# Editing a nanobody against a bacterial monooxygenase reductase

An arginine on a helix near the target's N terminus brings a positive charge to a site that also holds tyrosines, asparagines and a leucine-proline loop. The target is the bacterial 3-hydroxy-9,10-secoandrosta-1,3,5(10)-triene-9,17-dione monooxygenase reductase component, and the binder is a 116-residue nanobody.

Target sequence: MTQAFDPQQFRAALGQFATGIAVVTAVGPEGRPAGVTVNSFASVSLDPPLVLWCLAHKAATMPVFQAAGHFAVNILAADQVEFSNRFALPQADRFAGVDWTPGLGGAPLLDGCCARLECRAETRHGAGDHVIFVGRVERLAREERPPLIYHASRYGALAELPAAPKVAQTPM

Starting nanobody: QLQLVESGGGLVQAGGSLRLSCTASGSTGNGGWFRQGPGKEREFVAYIDWNQGITYYADSVKGRFTISRDNAKNTLYLQMNSLKSEDTAVYYCAAKDPYYPNLHVWGKGTRVTVSS

Every structure and effect on binding here is a computed estimate, presumably reasonable but never measured. Numbering runs sequentially along each chain, without an antibody scheme. Edited positions belong to the binder, and the residues they touch belong to the target.

## Round 1: P to N at position 98, P to D at position 101

Q: Binder P98 rests on target R11 and A12 and makes backbone hydrogen bonds with A152 and S153, while binder P101 lies against T37, N39 and Y150. How do asparagine at 98 and aspartate at 101 alter recognition?

A: Predicted recognition worsens, so both edits are dropped. The pose shifts: N98 keeps only R11, while D101 forms a salt bridge with R11 and touches H130. A charge may suit the surface that P101 covered poorly, though the lost backbone bonds could also matter.

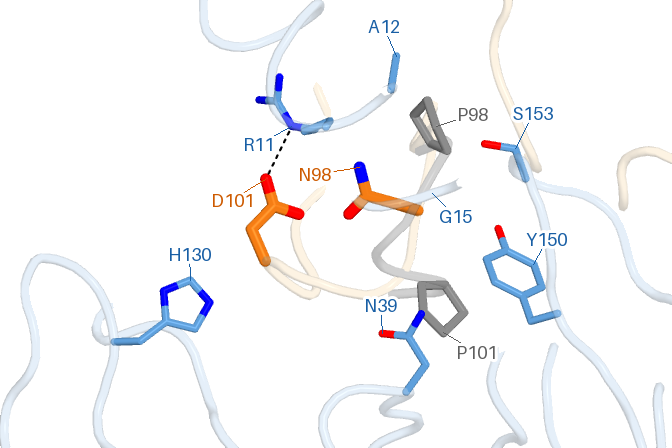
P to N at position 98 and P to D at position 101, with old side chains gray, new ones orange and target residues, including R11, N39 and Y150, blue. The close-ups each come from a single predicted structure, whose polar contacts are dashed; only those that persist from model to model count as bonds in the text.

## Round 2: D to Y at position 49, Y to P at position 56

Q: Binder D49 grazes V81, N85 and Y155, and binder Y56 leans on N85. Suppose they were tyrosine and proline, respectively. Would the nanobody become a poorer binder?

A: Yes, a far poorer one in the prediction, and the start stays. No reliable pose emerges, so contacts cannot explain why. Proline might disturb the local backbone.

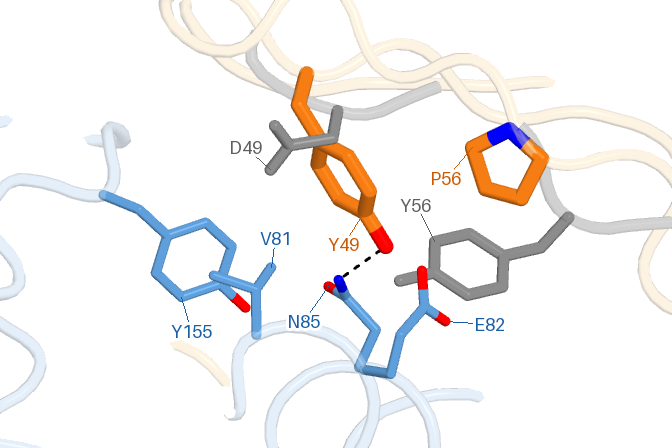
D to Y at position 49 and Y to P at position 56, near target V81, N85 and Y155.

## Round 3: Y to L at position 47, D to N at position 49

Q: Binder Y47 sits against L89, and binder D49 skims V81, N85 and Y155. How does a variant with leucine and asparagine here stack up against the best design so far?

A: Behind it on predicted binding, so it is set aside. L47 meets N85 instead of L89, while N49 remains marginal. Losing the aromatic ring against L89 is a plausible cost.

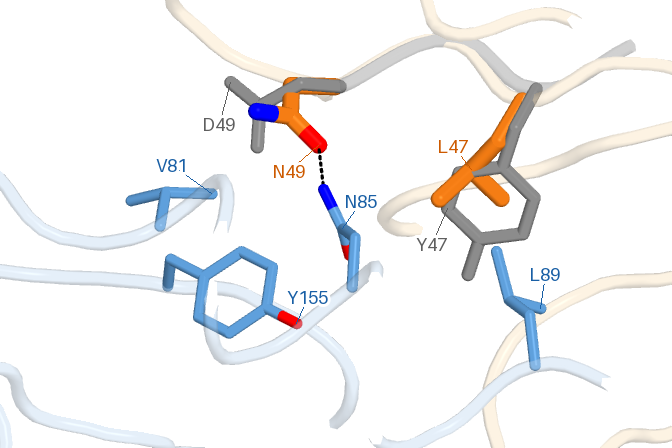
Y to L at position 47 and D to N at position 49, near target N85 and L89.

## Round 4: Y to L at position 47, P to V at position 101

Q: Binder Y47 touches L89, and binder P101 covers T37, N39 and Y150. Claim: with leucine and valine there, binding is about equal. True or false?

A: False; the variant is predicted to bind worse and is dropped. V101 adds V38 and a backbone hydrogen bond to N39, but L47 moves to N85, and binder F44 also leaves L89. Uncovering that hydrophobic side chain may outweigh the gains.

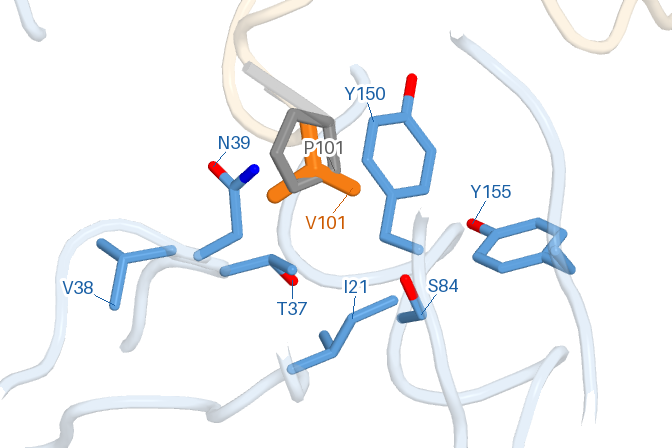
P to V at position 101, beside target T37, V38, N39 and Y150.

## Round 5: D to L at position 49, K to Y at position 96

Q: Binder D49 hardly reaches the target, while binder K96 lies along Y150 and Y155 with a backbone hydrogen bond to S153. How do leucine at 49 and tyrosine at 96 alter recognition?

A: Modelled recognition is essentially unchanged, and neither edit is kept. L49 meets V81 and Y155, and Y96 turns to A88 and L89. The new packing may simply offset what is lost.

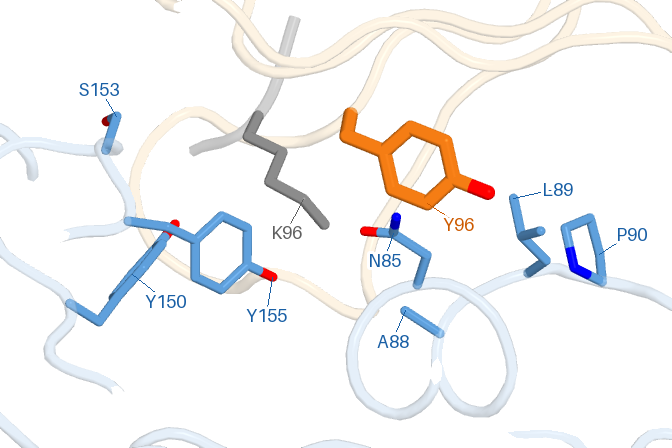
K to Y at position 96, among target A88, L89, Y150 and Y155.

## Round 6: D to G at position 49, Y to S at position 99

Q: Binder D49 makes only glancing contact, whereas binder Y99 nestles against L14, G15 and N39, with a backbone hydrogen bond to N39. Would glycine at 49 and serine at 99 make a poorer binder?

A: Yes, a far poorer one is predicted, and it is discarded. There is no dependable pose to inspect. Serine probably cannot replace the ring's packing, but the glycine may contribute too.

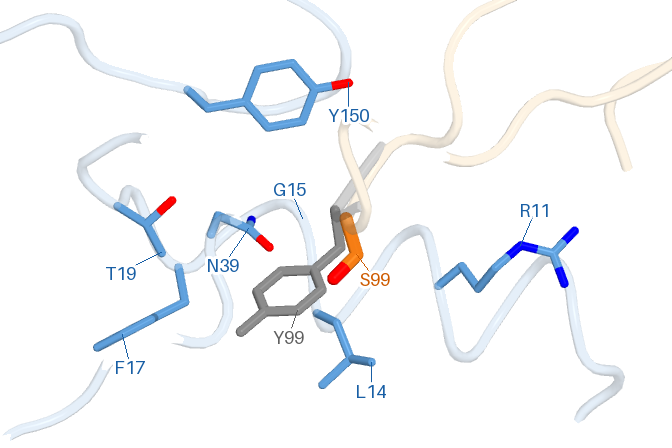
Y to S at position 99, near target L14, G15 and N39.

## Round 7: N to D at position 51, P to M at position 101

Q: Binder N51 hydrogen-bonds to the backbone of Y155, and binder P101 contacts T37, N39 and Y150. How does a variant with aspartate and methionine here compare with the best design so far?

A: It comes out ahead on predicted binding, and both edits carry forward. D51 forms a salt bridge with R154, and M101 keeps proline's partners while reaching I21 and Y155. Binder D49 also gains a hydrogen bond to N85. Charge pairing, fuller hydrophobic packing or both could be responsible.

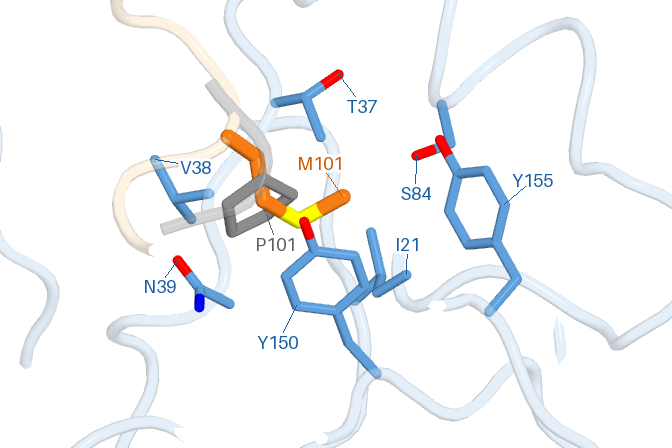
P to M at position 101, among target I21, T37, Y150 and Y155.

## Round 8: Y to A at position 56, D to E at position 97

Q: Binder Y56 now touches E82 and hydrogen-bonds to N85, while binder D97 presses against R11 in a salt bridge. Claim: alanine at 56 and glutamate at 97 leave binding about equal. True or false?

A: False; computed binding is worse, and both edits are dropped. A56 has no lasting contact. E97 keeps the salt bridge without the packing, and binder P98 loses a backbone hydrogen bond to S153. Either the missing ring or the longer acid may be the cause.

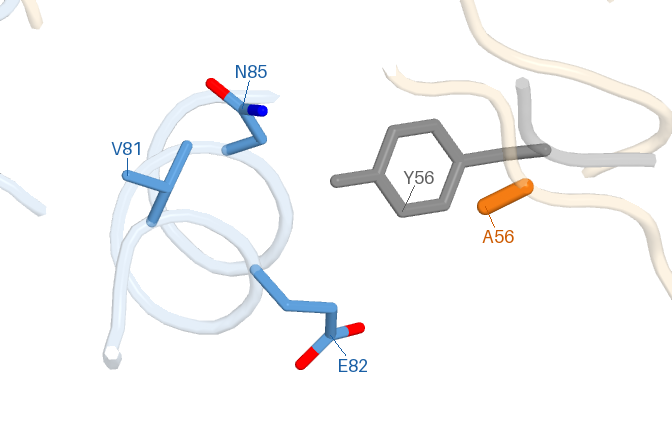
Y to A at position 56, beside target V81, E82 and N85.

## Round 9: D to H at position 97, M to L at position 101

Q: Binder D97 pairs with R11, and binder M101 spans I21, T37, N39, Y150 and Y155. How do histidine at 97 and leucine at 101 alter recognition?

A: Predicted recognition worsens sharply, so neither stays. H97 touches R11 and makes a backbone hydrogen bond to Y150, but the salt bridge is gone. L101 trades Y155 for V38. Losing the charge opposite R11 is a likely contributor.

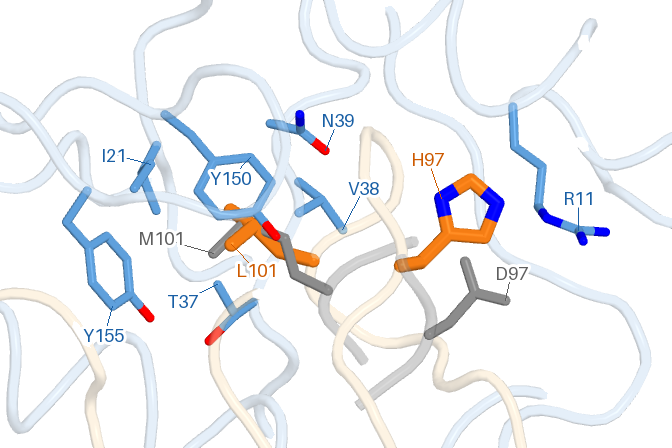
D to H at position 97 and M to L at position 101, near target R11, V38 and Y150.

## Round 10: Y to L at position 47, M to I at position 101

Q: Binder Y47 rests on L89, and binder M101 sits among I21, T37, N39, Y150 and Y155. Suppose they were leucine and isoleucine. Would this be a poorer binder?

A: Yes, a much poorer one by prediction, and it is set aside. I101 retains methionine's partners, adding V38 and a backbone hydrogen bond to N39. L47 finds no stable partner, and binder D49 loses its bond to N85. The contacts point more toward position 47, without proving it.

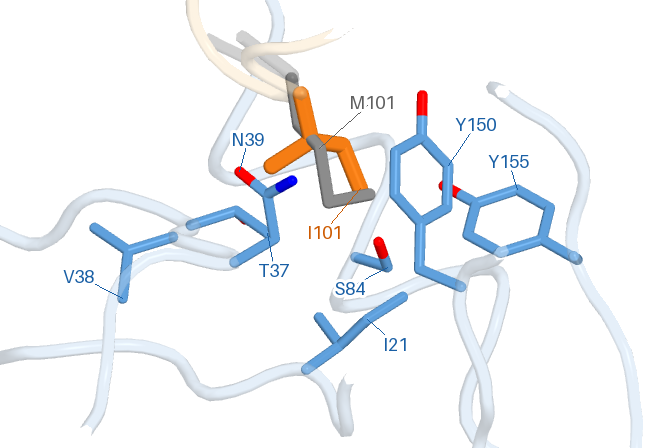
M to I at position 101, among target I21, V38, N39 and Y155.

## Round 11: D to F at position 49, D to E at position 97

Q: Binder D49 hydrogen-bonds to N85, and binder D97 pairs with R11. How does a variant with phenylalanine at 49 and glutamate at 97 stack up against the best design so far?

A: Behind it in modelled binding, so it is not kept. F49 lies against N85 and L89 but cannot supply the hydrogen bond. E97 holds the salt bridge, yet binder P98 again loses its bond to S153, suggesting that the longer acid nudges the loop.

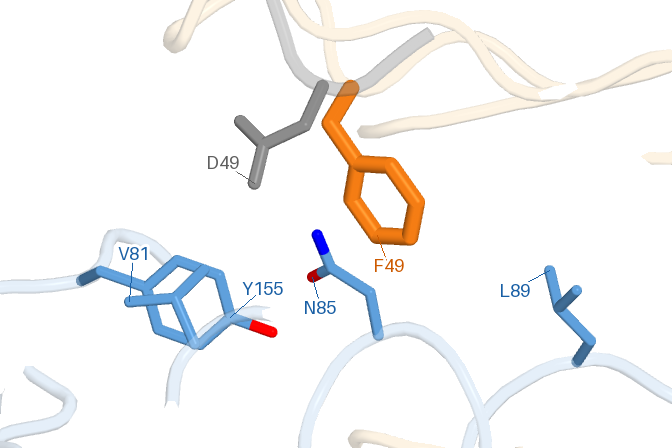
D to F at position 49, near target N85 and L89.

## Round 12: M to L at position 101, L to P at position 103

Q: Binder M101 contacts I21, T37, N39, Y150 and Y155, and binder L103 leans on A56 and K58. Claim: leucine at 101 and proline at 103 give about equal binding. True or false?

A: False; expected binding is far worse, and the pair is discarded. The pose is too uncertain to offer an explanation, although proline could restrict the loop's shape.

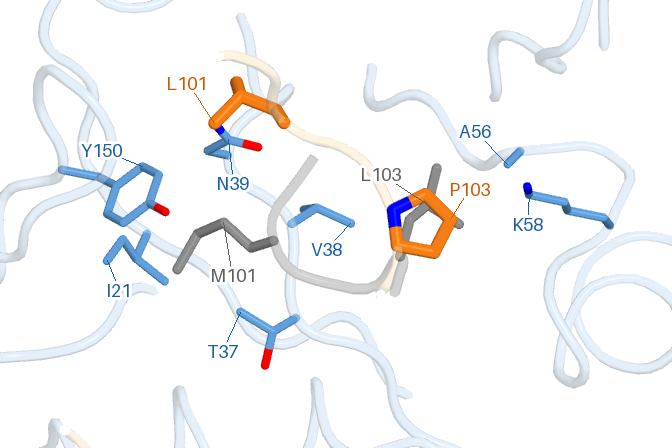
M to L at position 101 and L to P at position 103, overlaid on the earlier design's pose near target T37, A56 and K58.

## Round 13: M to I at position 101, N to E at position 102

Q: Binder M101 still touches I21, T37, N39, Y150 and Y155, while binder N102 meets V36 and hydrogen-bonds to the T37 backbone. How do isoleucine at 101 and glutamate at 102 alter recognition?

A: Predicted recognition improves, and both edits carry forward. I101 exchanges I21 for V38, and E102 keeps V36 but loses the hydrogen bond. These contacts do not clearly explain the gain. Isoleucine's presence here does suggest that the edit at 47 was the liability in round 10.

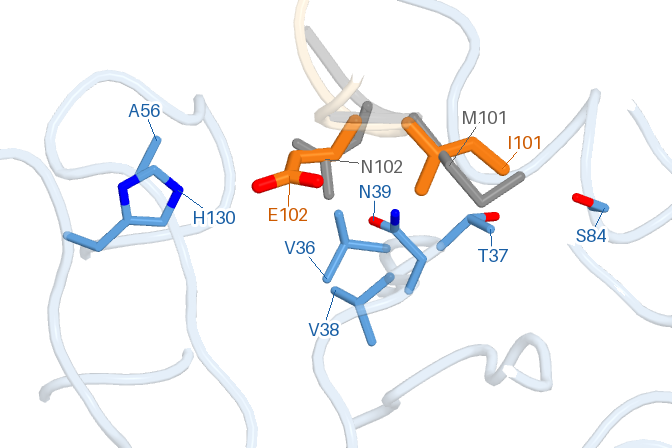
M to I at position 101 and N to E at position 102, along target V36, T37, V38 and N39.

## Round 14: D to I at position 49, D to E at position 97

Q: Binder D49 bonds to N85, and binder D97 bridges to R11. With isoleucine at 49 and glutamate at 97, would the nanobody bind more poorly?

A: Yes, far more poorly in the prediction, so both are dropped. I49 touches N85 and Y155 without a hydrogen bond, and binder Y56 stops packing against N85. E97 pairs with R11 and K58, but binder P98 once more loses its S153 bond. The extra salt bridge apparently cannot repay these losses.

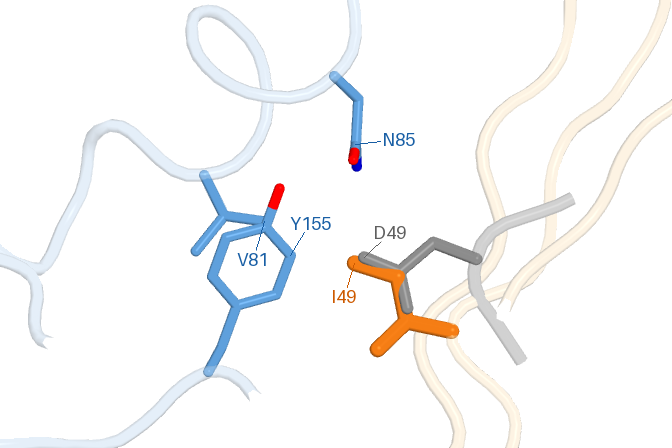
D to I at position 49, beside target V81, N85 and Y155.

## Round 15: K to Q at position 96, L to E at position 103

Q: Binder K96 now hydrogen-bonds to Y150, and binder L103 rests on A56 and K58. How does a variant with glutamine and glutamate here compare with the best design so far?

A: It is ahead on predicted binding, and both edits are kept. Q96 only brushes A88 and Y150, E103 hydrogen-bonds to H130, and binder F34 gains contact with L89. The new bond may help, as may a more negative loop near target R11 and K58, but neither edit is tested alone.

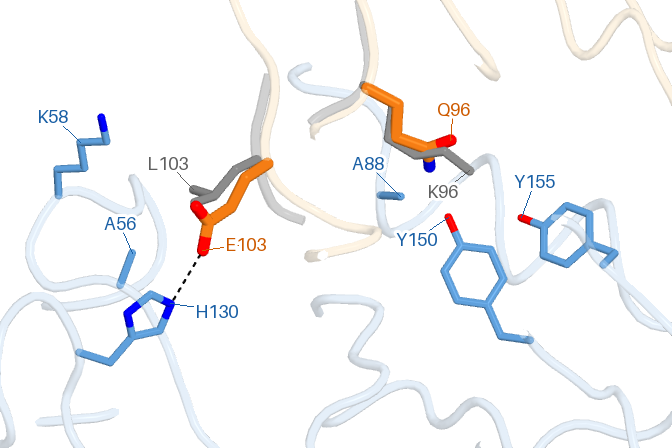
K to Q at position 96 and L to E at position 103, near target K58, H130 and Y150.

## The resulting design and what the target wants

The round 15 design is the best overall, with far better predicted binding than the start. It carries N to D at position 51, K to Q at 96, P to I at 101 (by way of M), N to E at 102 and L to E at 103.

Final nanobody: QLQLVESGGGLVQAGGSLRLSCTASGSTGNGGWFRQGPGKEREFVAYIDWDQGITYYADSVKGRFTISRDNAKNTLYLQMNSLKSEDTAVYYCAAQDPYYIEEHVWGKGTRVTVSS

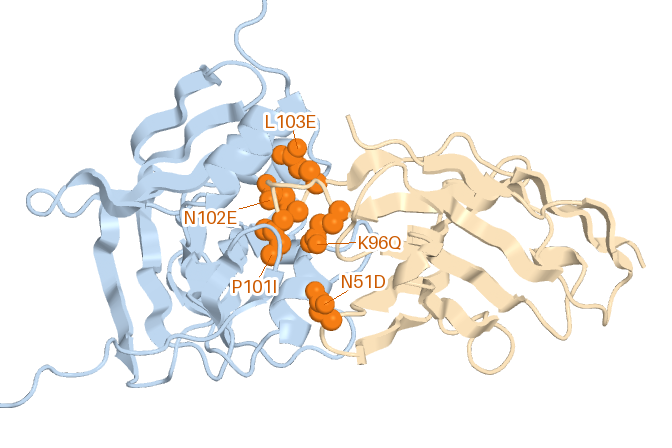
The whole final complex, with the target pale blue, the binder pale orange and side chains that differ from the start as orange spheres.

The predictions favor acidic binder residues facing the target's arginines and histidine: D97 at R11, D51 at R154 and E103 at H130. They also favor a sizeable hydrophobic side chain at 101, isoleucine or methionine, against target T37, N39, Y150 and Y155. Binder aromatics supply much of the remaining packing, with Y99 on L14 and G15, and F34, F44 and Y47 around L89. Target N85 appears best served by hydrogen bonds from binder D49 and Y56.

Because the edits come in pairs, advice on any single position is an inference. With that caution, the predictions argue against shrinking the binder's tyrosines at 47, 56 and 99, replacing D97 even with glutamate, putting aspartate at 101, or introducing proline at 56 or 103.